# Side-chain replacements in a minibinder against a Leptidea sinapis protein

The target is the cathepsin propeptide inhibitor domain-containing protein from Leptidea sinapis.

Target sequence, possibly one domain of the protein: MATGRSLSEKPHYKLEDAPQLFEKFIKDYDRKYANDEDRKIHYDAFVRSLEKINKANASNTATFDINKFADYTPEESKHLFGLSKRT

Starting minibinder, 94 residues: SKGGRPTLRLRLKVPVKSKAEAERALNRMYRLLAVLADRFPGVNIEVDFRIIVDDEEGEEELTYRFLVDNSPNGRTVLMEDNDGEATVFKLPRQ

The two are predicted to dock like this:
């Protein structure tokens, strides 16, 4: 059982909090972006992940939450899956 | 990601008779990932999961892909759903 999670097992993220959540994510996962446009692209992907997390948690037994992949763009995600299929 | 990291690879095909059964099968897969992550610490897990729905309307295939980065300090999952959309989820720790 994960410590400190008994009363709030599934997160729900208000999208108005996304900027603060993204700043924490950057710090927690030591993200570096090439420039402001790159940062914006990944912020938008992060916001989409929050939306998907909220939707998935409403209807599933599993717990969906932010992890290291939360800022991955669709292209980065598909590339990652393509690389892993070789082995 | 390189250098021969151990990875458990699964390809699963589950026939079901309705979309409701498909949803239940997917929920069981989420739980199986958590069990596998617990049983194989330090071993990444990749799953190609196909559900074959065979109902009165015909046969439909739903495809999901999972990548579990099962590090000692955390478990991170990337799932690609049947629409090709990626999402993230957290596997519970015991």
């Amino acid at each position: 059982m994960a410590t400190g999670r008994s009363l709030s097992e599934k997160p729900h993220y208000k999208l108005e909090d996304a900027p603060q959540l993204f700043e924490k994510f950057i710090k927690d996962y030591d993200r570096k972006y090439a420039n402001d446009e790159d940062r914006k692209i990944h912020y938008d992907a992060f916001v989409r992940s929050l939306e998907k997390i909220n939707k998935a948690n409403a209807s599933n037994t599993a717990t969906f939450d932010i992890n290291k992949f939360a800022d991955y763009t669709p292209e980065e995600s598909k590339h990652l899956f393509g690389l892993s299929k070789r082995t | 990601s390189k250098g021969g990291r151990p990875t458990l690879r699964l390809r699963l095909k589950v026939p079901v008779k309705s979309k409701a059964e498909a949803e239940r099968a997917l929920n069981r897969m989420y739980r199986l990932l958590a069990v596998l992550a617990d049983r194989f610490p330090g071993v990444n897990i990749e799953v190609d999961f196909r559900i074959i729905v065979d109902d009165e309307e015909g046969e439909e295939e739903l495809t999901y892909r999972f990548l579990v980065d099962n590090s000692p300090n955390g478990r991170t999952v990337l799932m690609e759903d049947n629409d090709g959309e990626a999402t993230v989820f957290k596997l519970p720790r015991q």

None of these binders has been made or assayed, so all structures and binding effects are predictions.

## The binder's sheet and helix

Round 1 applies E85D/F89Y to strand 5 of the binder, and the pair is expected to reduce affinity relative to the starting design. One replacement shortens an acidic side chain and the other adds a hydroxyl to a ring. Neither design has a reliably modelled position on the target, so contacts cannot explain the difference.

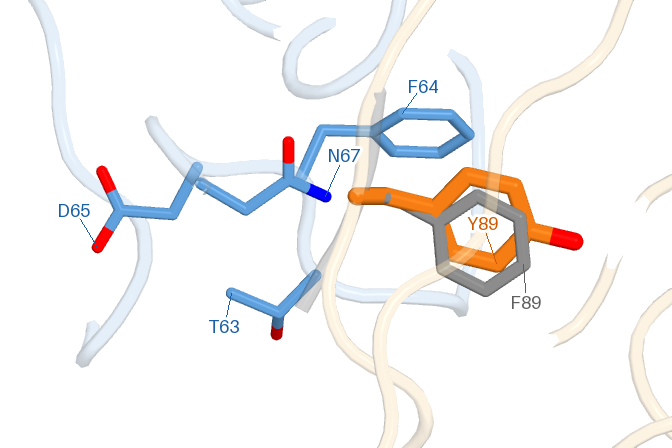
Binder replacement F89Y, with the old side chain in gray, the new one in orange and target residues T63, F64, D65 and N67 in blue. In every panel, a dashed line is a polar contact in that particular model; only those that persist from model to model count as bonds in the text.

In round 2, V77L/Q94R comes out behind the start in the prediction. It enlarges a hydrophobic side chain on strand 4 and puts a positive one in the binder's terminal loop. The binding mode remains uncertain, and both replacements are dropped.

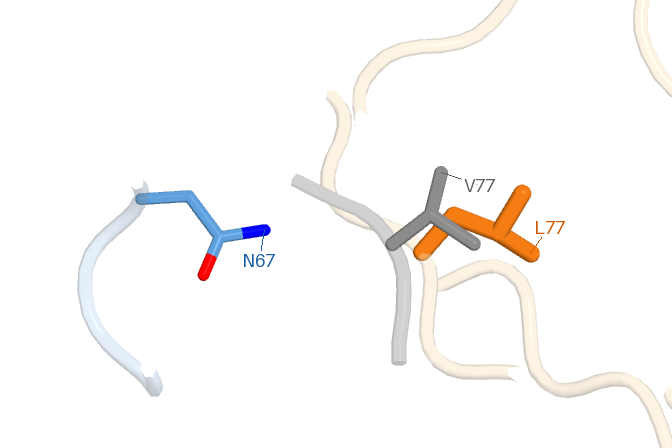
Binder replacement V77L with target residue N67.

Round 3 tries E23D/L67D, which is expected to hurt. The binder's helix gets a shorter acid, and strand 3 trades a hydrophobic side chain for a charged one. Burying that charge could be costly, but there is no trustworthy complex in which to check this.

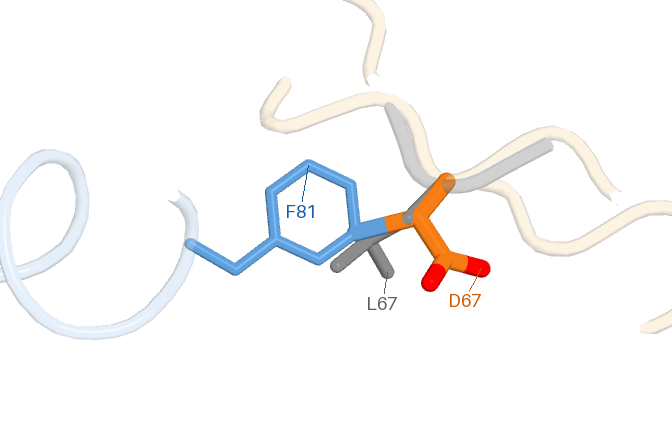
Binder replacement L67D with target F81, the old binder laid onto the new pose.

R65F/F89W, in round 4, is expected to lower affinity. An aromatic ring replaces a positive charge on strand 3, and the ring on strand 5 grows. The added aromatic surface does not settle the binder into a definite position.

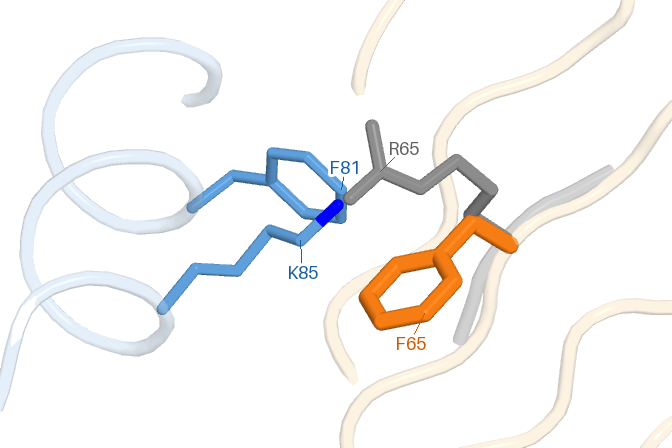
Binder replacement R65F with target F81 and K85, the old binder superimposed on the new pose.

With N27S/M79Y, round 5 falls behind the start in the prediction. The helix receives a smaller polar side chain, while strand 4 exchanges flexible methionine for a stiffer ring. The placement is too uncertain to assign a cause.

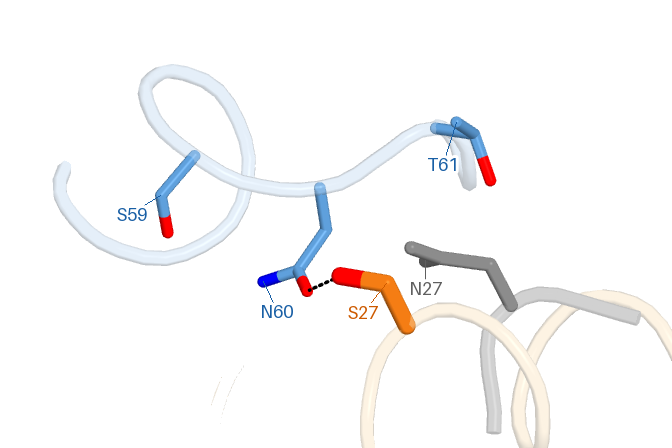
Binder replacement N27S with target S59, N60 and T61.

Round 6 introduces Y30M/F66W, and the expected effect is weaker binding. The pair removes an aromatic ring from the helix and enlarges one on strand 3, again without a dependable pose.

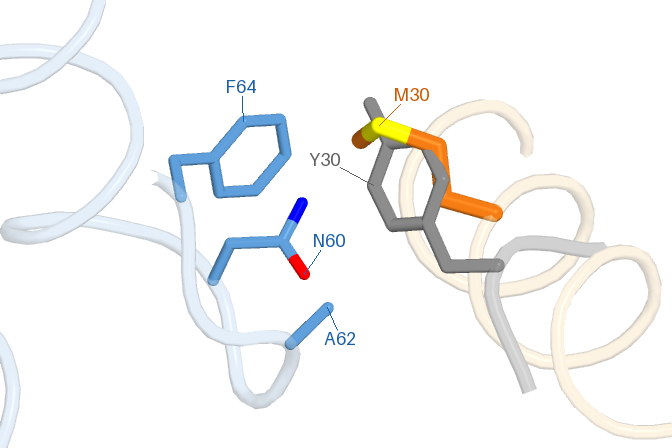
Binder replacement Y30M with target N60, A62 and F64.

In round 7, F66M/V88Y is expected to hurt. Strand 3 loses a ring and strand 5 gains one in place of a compact valine. The contacts remain unresolved, and the start is still the best design so far.

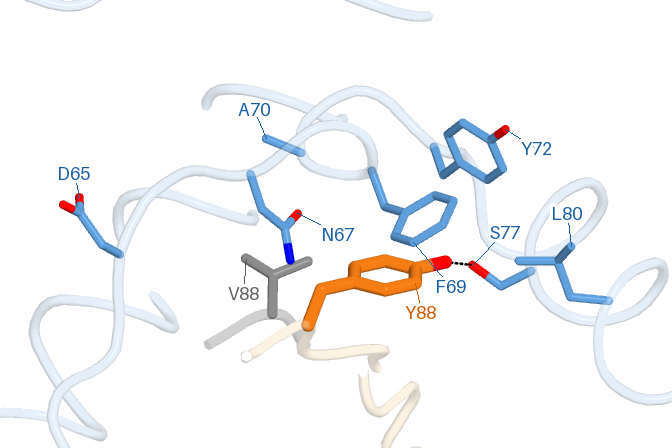
Binder replacement V88Y with target D65, N67, F69, A70, Y72, S77 and L80.

## Around target N60 and K68

Round 8 makes E23Q/T76D, which is expected to enhance affinity greatly. The binder now has a well-defined pose. On its helix, Q23 hydrogen bonds to target N60 and to the backbone of target S59. On strand 4, D76 lies against target N67, K68 and F69 and hydrogen bonds to the K68 backbone.

Glutamine has the reach of glutamate but can donate hydrogen bonds as well as accept them, which plausibly suits this polar patch. Aspartate may benefit from the nearby positive charge of target K68. The two effects cannot be separated, and both replacements are carried forward in the best design so far.

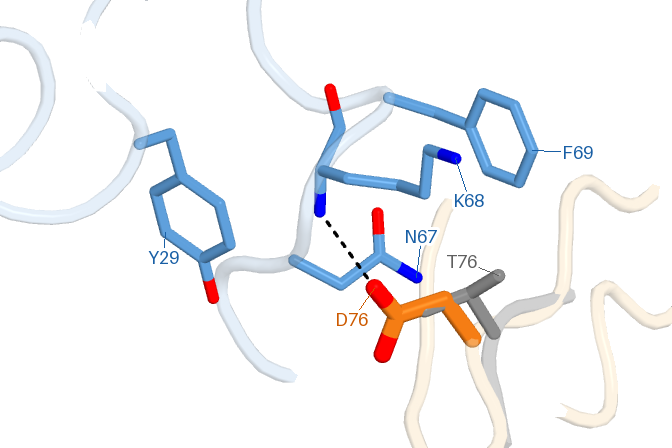
Binder replacement T76D with target Y29, N67, K68 and F69.

Q23D/E85D, in round 9, comes out far behind that design in the prediction. Binder D23 makes no lasting contact with the target. Along the helix, N27 no longer rests against target T61, and Y30 loses its hold on target N60. On strand 5, D85 still touches target K52 but lacks the salt bridge that E85 forms with it. Both new side chains are probably too short for their partners, and a new contact between binder V88 and target A70 does not compensate.

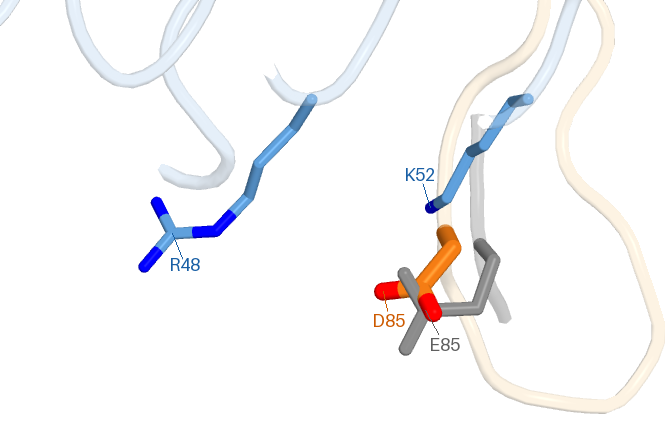
Binder replacement E85D with target R48 and K52.

Round 10 tests Y30F/A86Y, and predicted affinity is about unchanged. Binder F30 still sits against target N60, A62 and F64, but without the hydroxyl it gives up the hydrogen bond to N60. On strand 5, A86 only grazes target K52 and S77, whereas Y86 spreads over target P74, S77, K78 and F81. Binder E80 loses its contact with that same F81. The gains and losses may cancel, and the pair is not adopted.

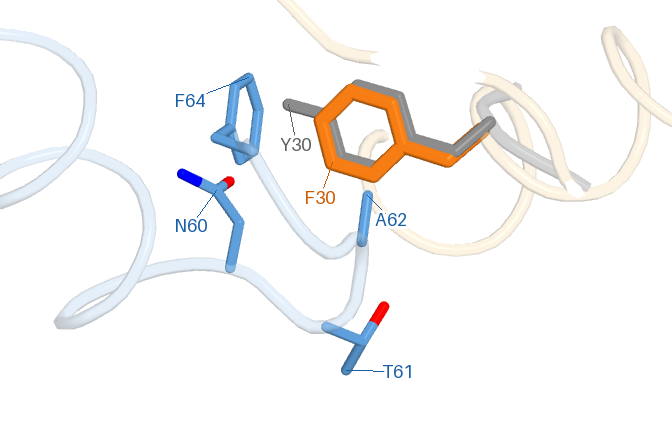
Binder replacement Y30F with target N60, T61, A62 and F64.

## Around target F69 and F81, and the helix contacts

In round 11, D76E/L78F is expected to reduce affinity. Binder E76 keeps the hydrogen bond to the target K68 backbone and adds one to target Y29, but leaves target F69. Also on strand 4, F78 retains the leucine's contacts with target F69, S77 and F81 and extends to L80. Meanwhile, binder R65 loses its hydrogen bond to the target F81 backbone, which suggests that the larger side chains disturb the surrounding fit.

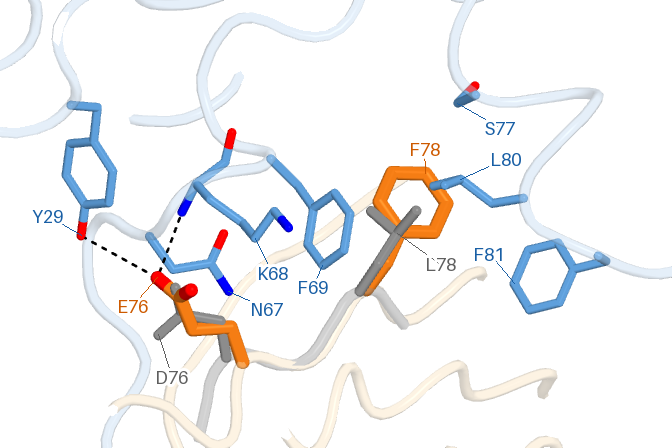
Binder replacements D76E/L78F with target Y29, N67, K68, F69, S77, L80 and F81.

Round 12, V77L/L78Y, is expected to hurt considerably. Binder position 77 bonds to target N67 through its backbone, and leucine preserves that bond. Y78 covers the same target residues as F78 and also hydrogen bonds to S77. Elsewhere, binder R9 and E46 pick up contacts with target L83 and G82, but binder N27, Y30 and R65 lose their hydrogen bonds to target T61, N60 and F81, respectively. Both aromatic variants at position 78 thus touch more of the target yet fare worse. Leucine may be the better size, although neither ring is tested alone.

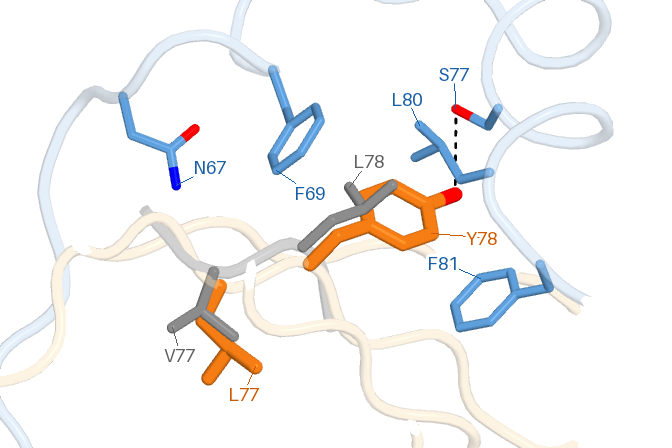
Binder replacements V77L/L78Y with target N67, F69, S77, L80 and F81.

Q23E/F66R, in round 13, is expected to reduce affinity sharply, and the binder can no longer be placed with confidence. Glutamate removes the amide that binder Q23 presents to target S59 and N60. Binder F66, on strand 3, only brushes target F81, so arginine there might act by disturbing the binder's own packing. Either replacement could be responsible, and keeping D76 does not rescue the pose.

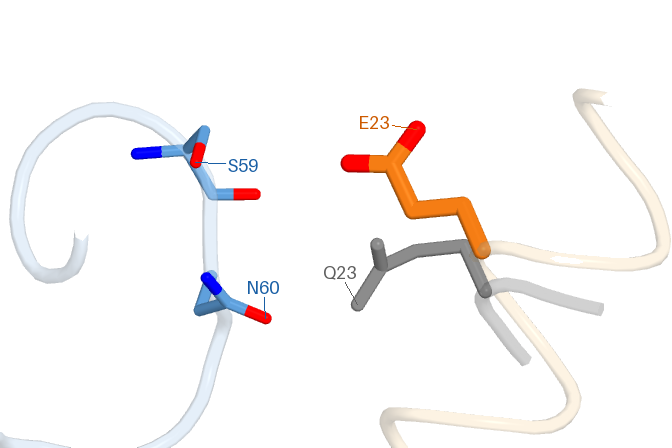
Binder replacement Q23E with target S59 and N60.

Round 14 changes strand 3 with R65V/D69S and comes out behind in the prediction. Binder V65 still touches target F81 but cannot reproduce the arginine's hydrogen bond to its backbone. Binder S69 stays against target F69, while a hydrogen bond to target K68 takes the place of the aspartate's salt bridge. Binder D76 also loses its bond to the K68 backbone. Since much of the packing survives, weaker polar interactions are a likely cause.

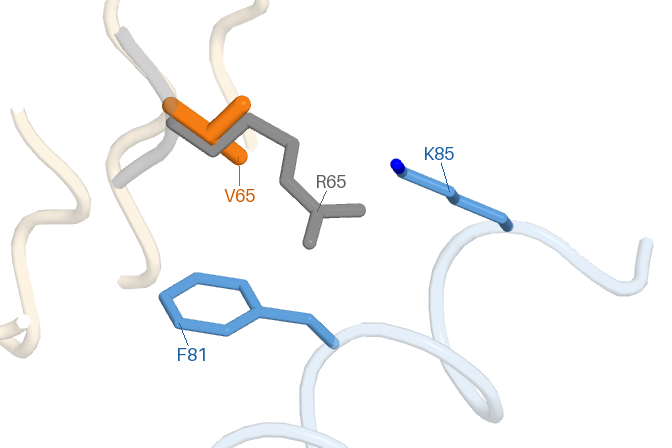
Binder replacement R65V with target F81 and K85.

For Y30I/D69K, in round 15, the prediction is a large loss of affinity. Binder I30 makes only glancing contact with target A62, where tyrosine spans N60, A62 and F64. Binder K69 still touches target F69, but the salt bridge to target K68 is gone and the two lysines may repel. Binder N27 also loses packing against target T61, and binder R65 and D76 lose their hydrogen bonds to the target backbone. Together with the neutral outcome of round 10, this suggests that the ring at position 30 matters more than its hydroxyl, though the charge reversal could account for much of the loss.

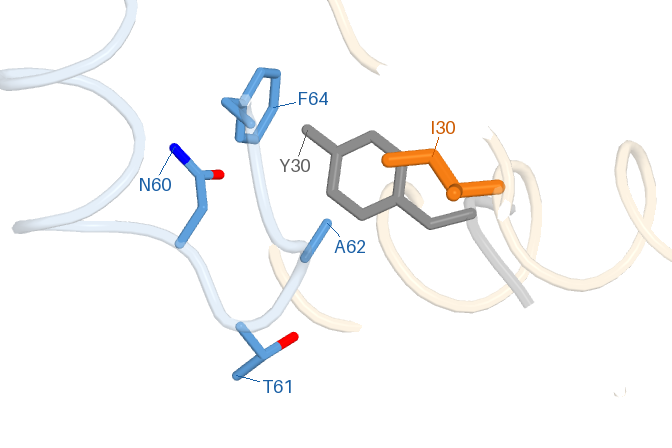
Binder replacement Y30I with target N60, T61, A62 and F64.

In round 16, R65V/V77T is expected to hurt substantially. Binder V65 touches target F81 and L83, again without the hydrogen bond, and T77 keeps its backbone bond to target N67. Binder D76 loses its bond to target K68, and the backbone pairing between binder V88 and target D65 breaks. Threonine resembles valine in shape but is more polar, so it may unsettle the sheet. The contacts at the replaced positions do not by themselves explain why the loss exceeds that of round 14.

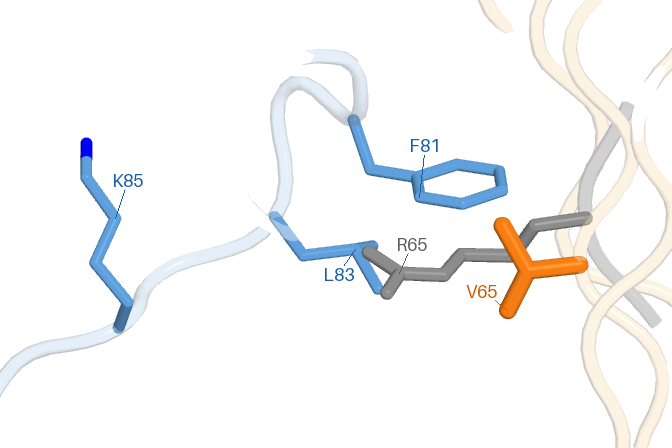
Binder replacement R65V with target F81, L83 and K85.

## Strand 5 and the target surface beside it

Round 17 combines Q23D/V88M, which is expected to weaken binding. Binder M88 preserves the backbone pairing with target D65 and the contacts with target I53, N67 and F69, and also reaches S49 and A70. However, binder D23 disengages as in round 9, Y30 no longer lies against target N60 and F64, and E85 loses packing against target K52. The recurring losses along the helix point toward D23, leaving the effect of methionine unclear. The round 8 variant remains the best design so far.

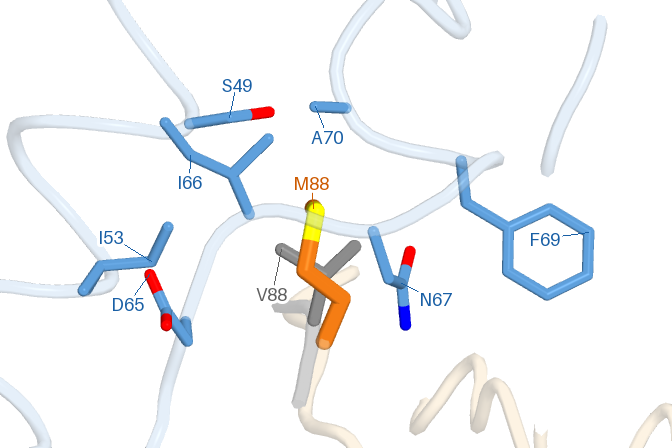
Binder replacement V88M with target S49, I53, D65, I66, N67, F69 and A70.

A86Y/F89L, in round 18, comes out ahead in the prediction. Binder Y86 again covers target P74, S77, K78 and F81, a helical surface that alanine scarcely reaches. Binder L89 gives up the phenylalanine's contact with target A62 but stays against F64 and keeps its backbone bond to N67. Next to it, binder K90 gains a backbone-to-backbone hydrogen bond with target T63.

The smaller leucine may let the strand pair more closely with the target loop while tyrosine adds buried surface. Because A86Y brings no net gain alongside Y30F, the credit belongs to the pair. Both replacements enter the best design so far.

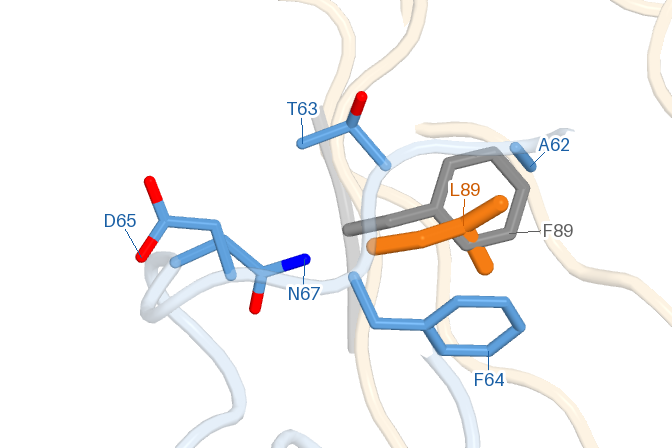
Binder replacement F89L with target A62, T63, F64, D65 and N67.

Round 19 applies Y86R/L89F to that design and is expected to reduce affinity. Binder R86 touches target P74 and S77 and hydrogen bonds to S77, but leaves K78 and F81. Binder F89 keeps the contacts with target F64 and N67, while the bond between binder K90 and target T63 disappears. This is consistent with a broad ring suiting position 86 and leucine at 89 allowing longer backbone pairing. Neither replacement is kept.

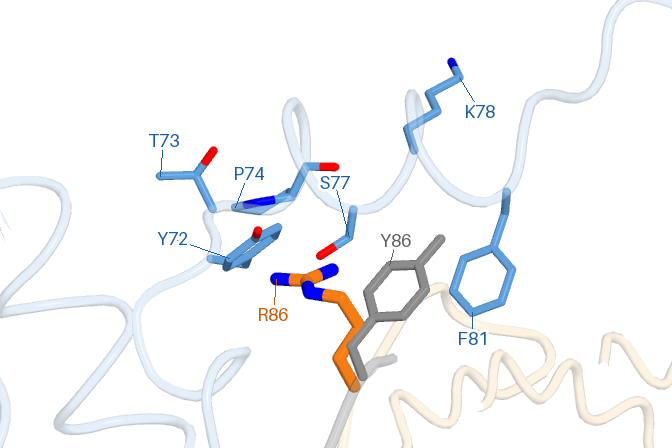
Binder replacement Y86R with target Y72, T73, P74, S77, K78 and F81.

## The interface as a whole

The best design overall is the round 18 variant, E23Q/T76D/A86Y/F89L relative to the start. It comes out far ahead of the start in the prediction, and its interface is modelled with confidence.

Its sequence: SKGGRPTLRLRLKVPVKSKAEAQRALNRMYRLLAVLADRFPGVNIEVDFRIIVDDEEGEEELTYRFLVDNSPNGRDVLMEDNDGEYTVLKLPRQ

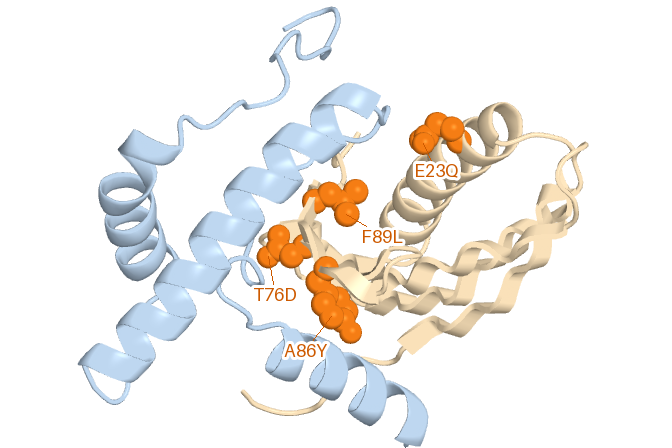
The whole final complex, with the target in pale blue, the binder in pale orange and the side chains that differ from the start as orange spheres.

Because every round changes two positions, the preferences of individual positions are inferences. The predictions favor a binder whose strand 5 runs along the target loop, with backbone hydrogen bonds from binder V88, L89 and K90 to target D65, N67 and T63. Moderately sized hydrophobic side chains support this arrangement: binder L67 and L78 meet target F69 and F81, V88 meets target I53 and F69, and M79 and L89 meet target F64. Binder position 86 has room for a tyrosine across the target helix, favored in combination with leucine at 89.

Around this core, the predictions favor polar side chains of matching length and charge. On the binder's helix, these are the amides Q23 and N27 facing target S59 to T61, with an aromatic ring at 30 beside them. On the sheet, they are aspartates at 69 and 76 near target K68, the acids D81 and E85 paired with target K52, and R65 reaching the target F81 backbone.

The binder changes to avoid, as far as these paired replacements show, are an acid at 23, a shorter acid at 85, loss of the ring at 30, loss of the negative charge at 69, valine at 65 and an aromatic ring at 78. Touching more target residues is not enough, since several variants that add contacts also lose existing hydrogen bonds and are expected to bind less well.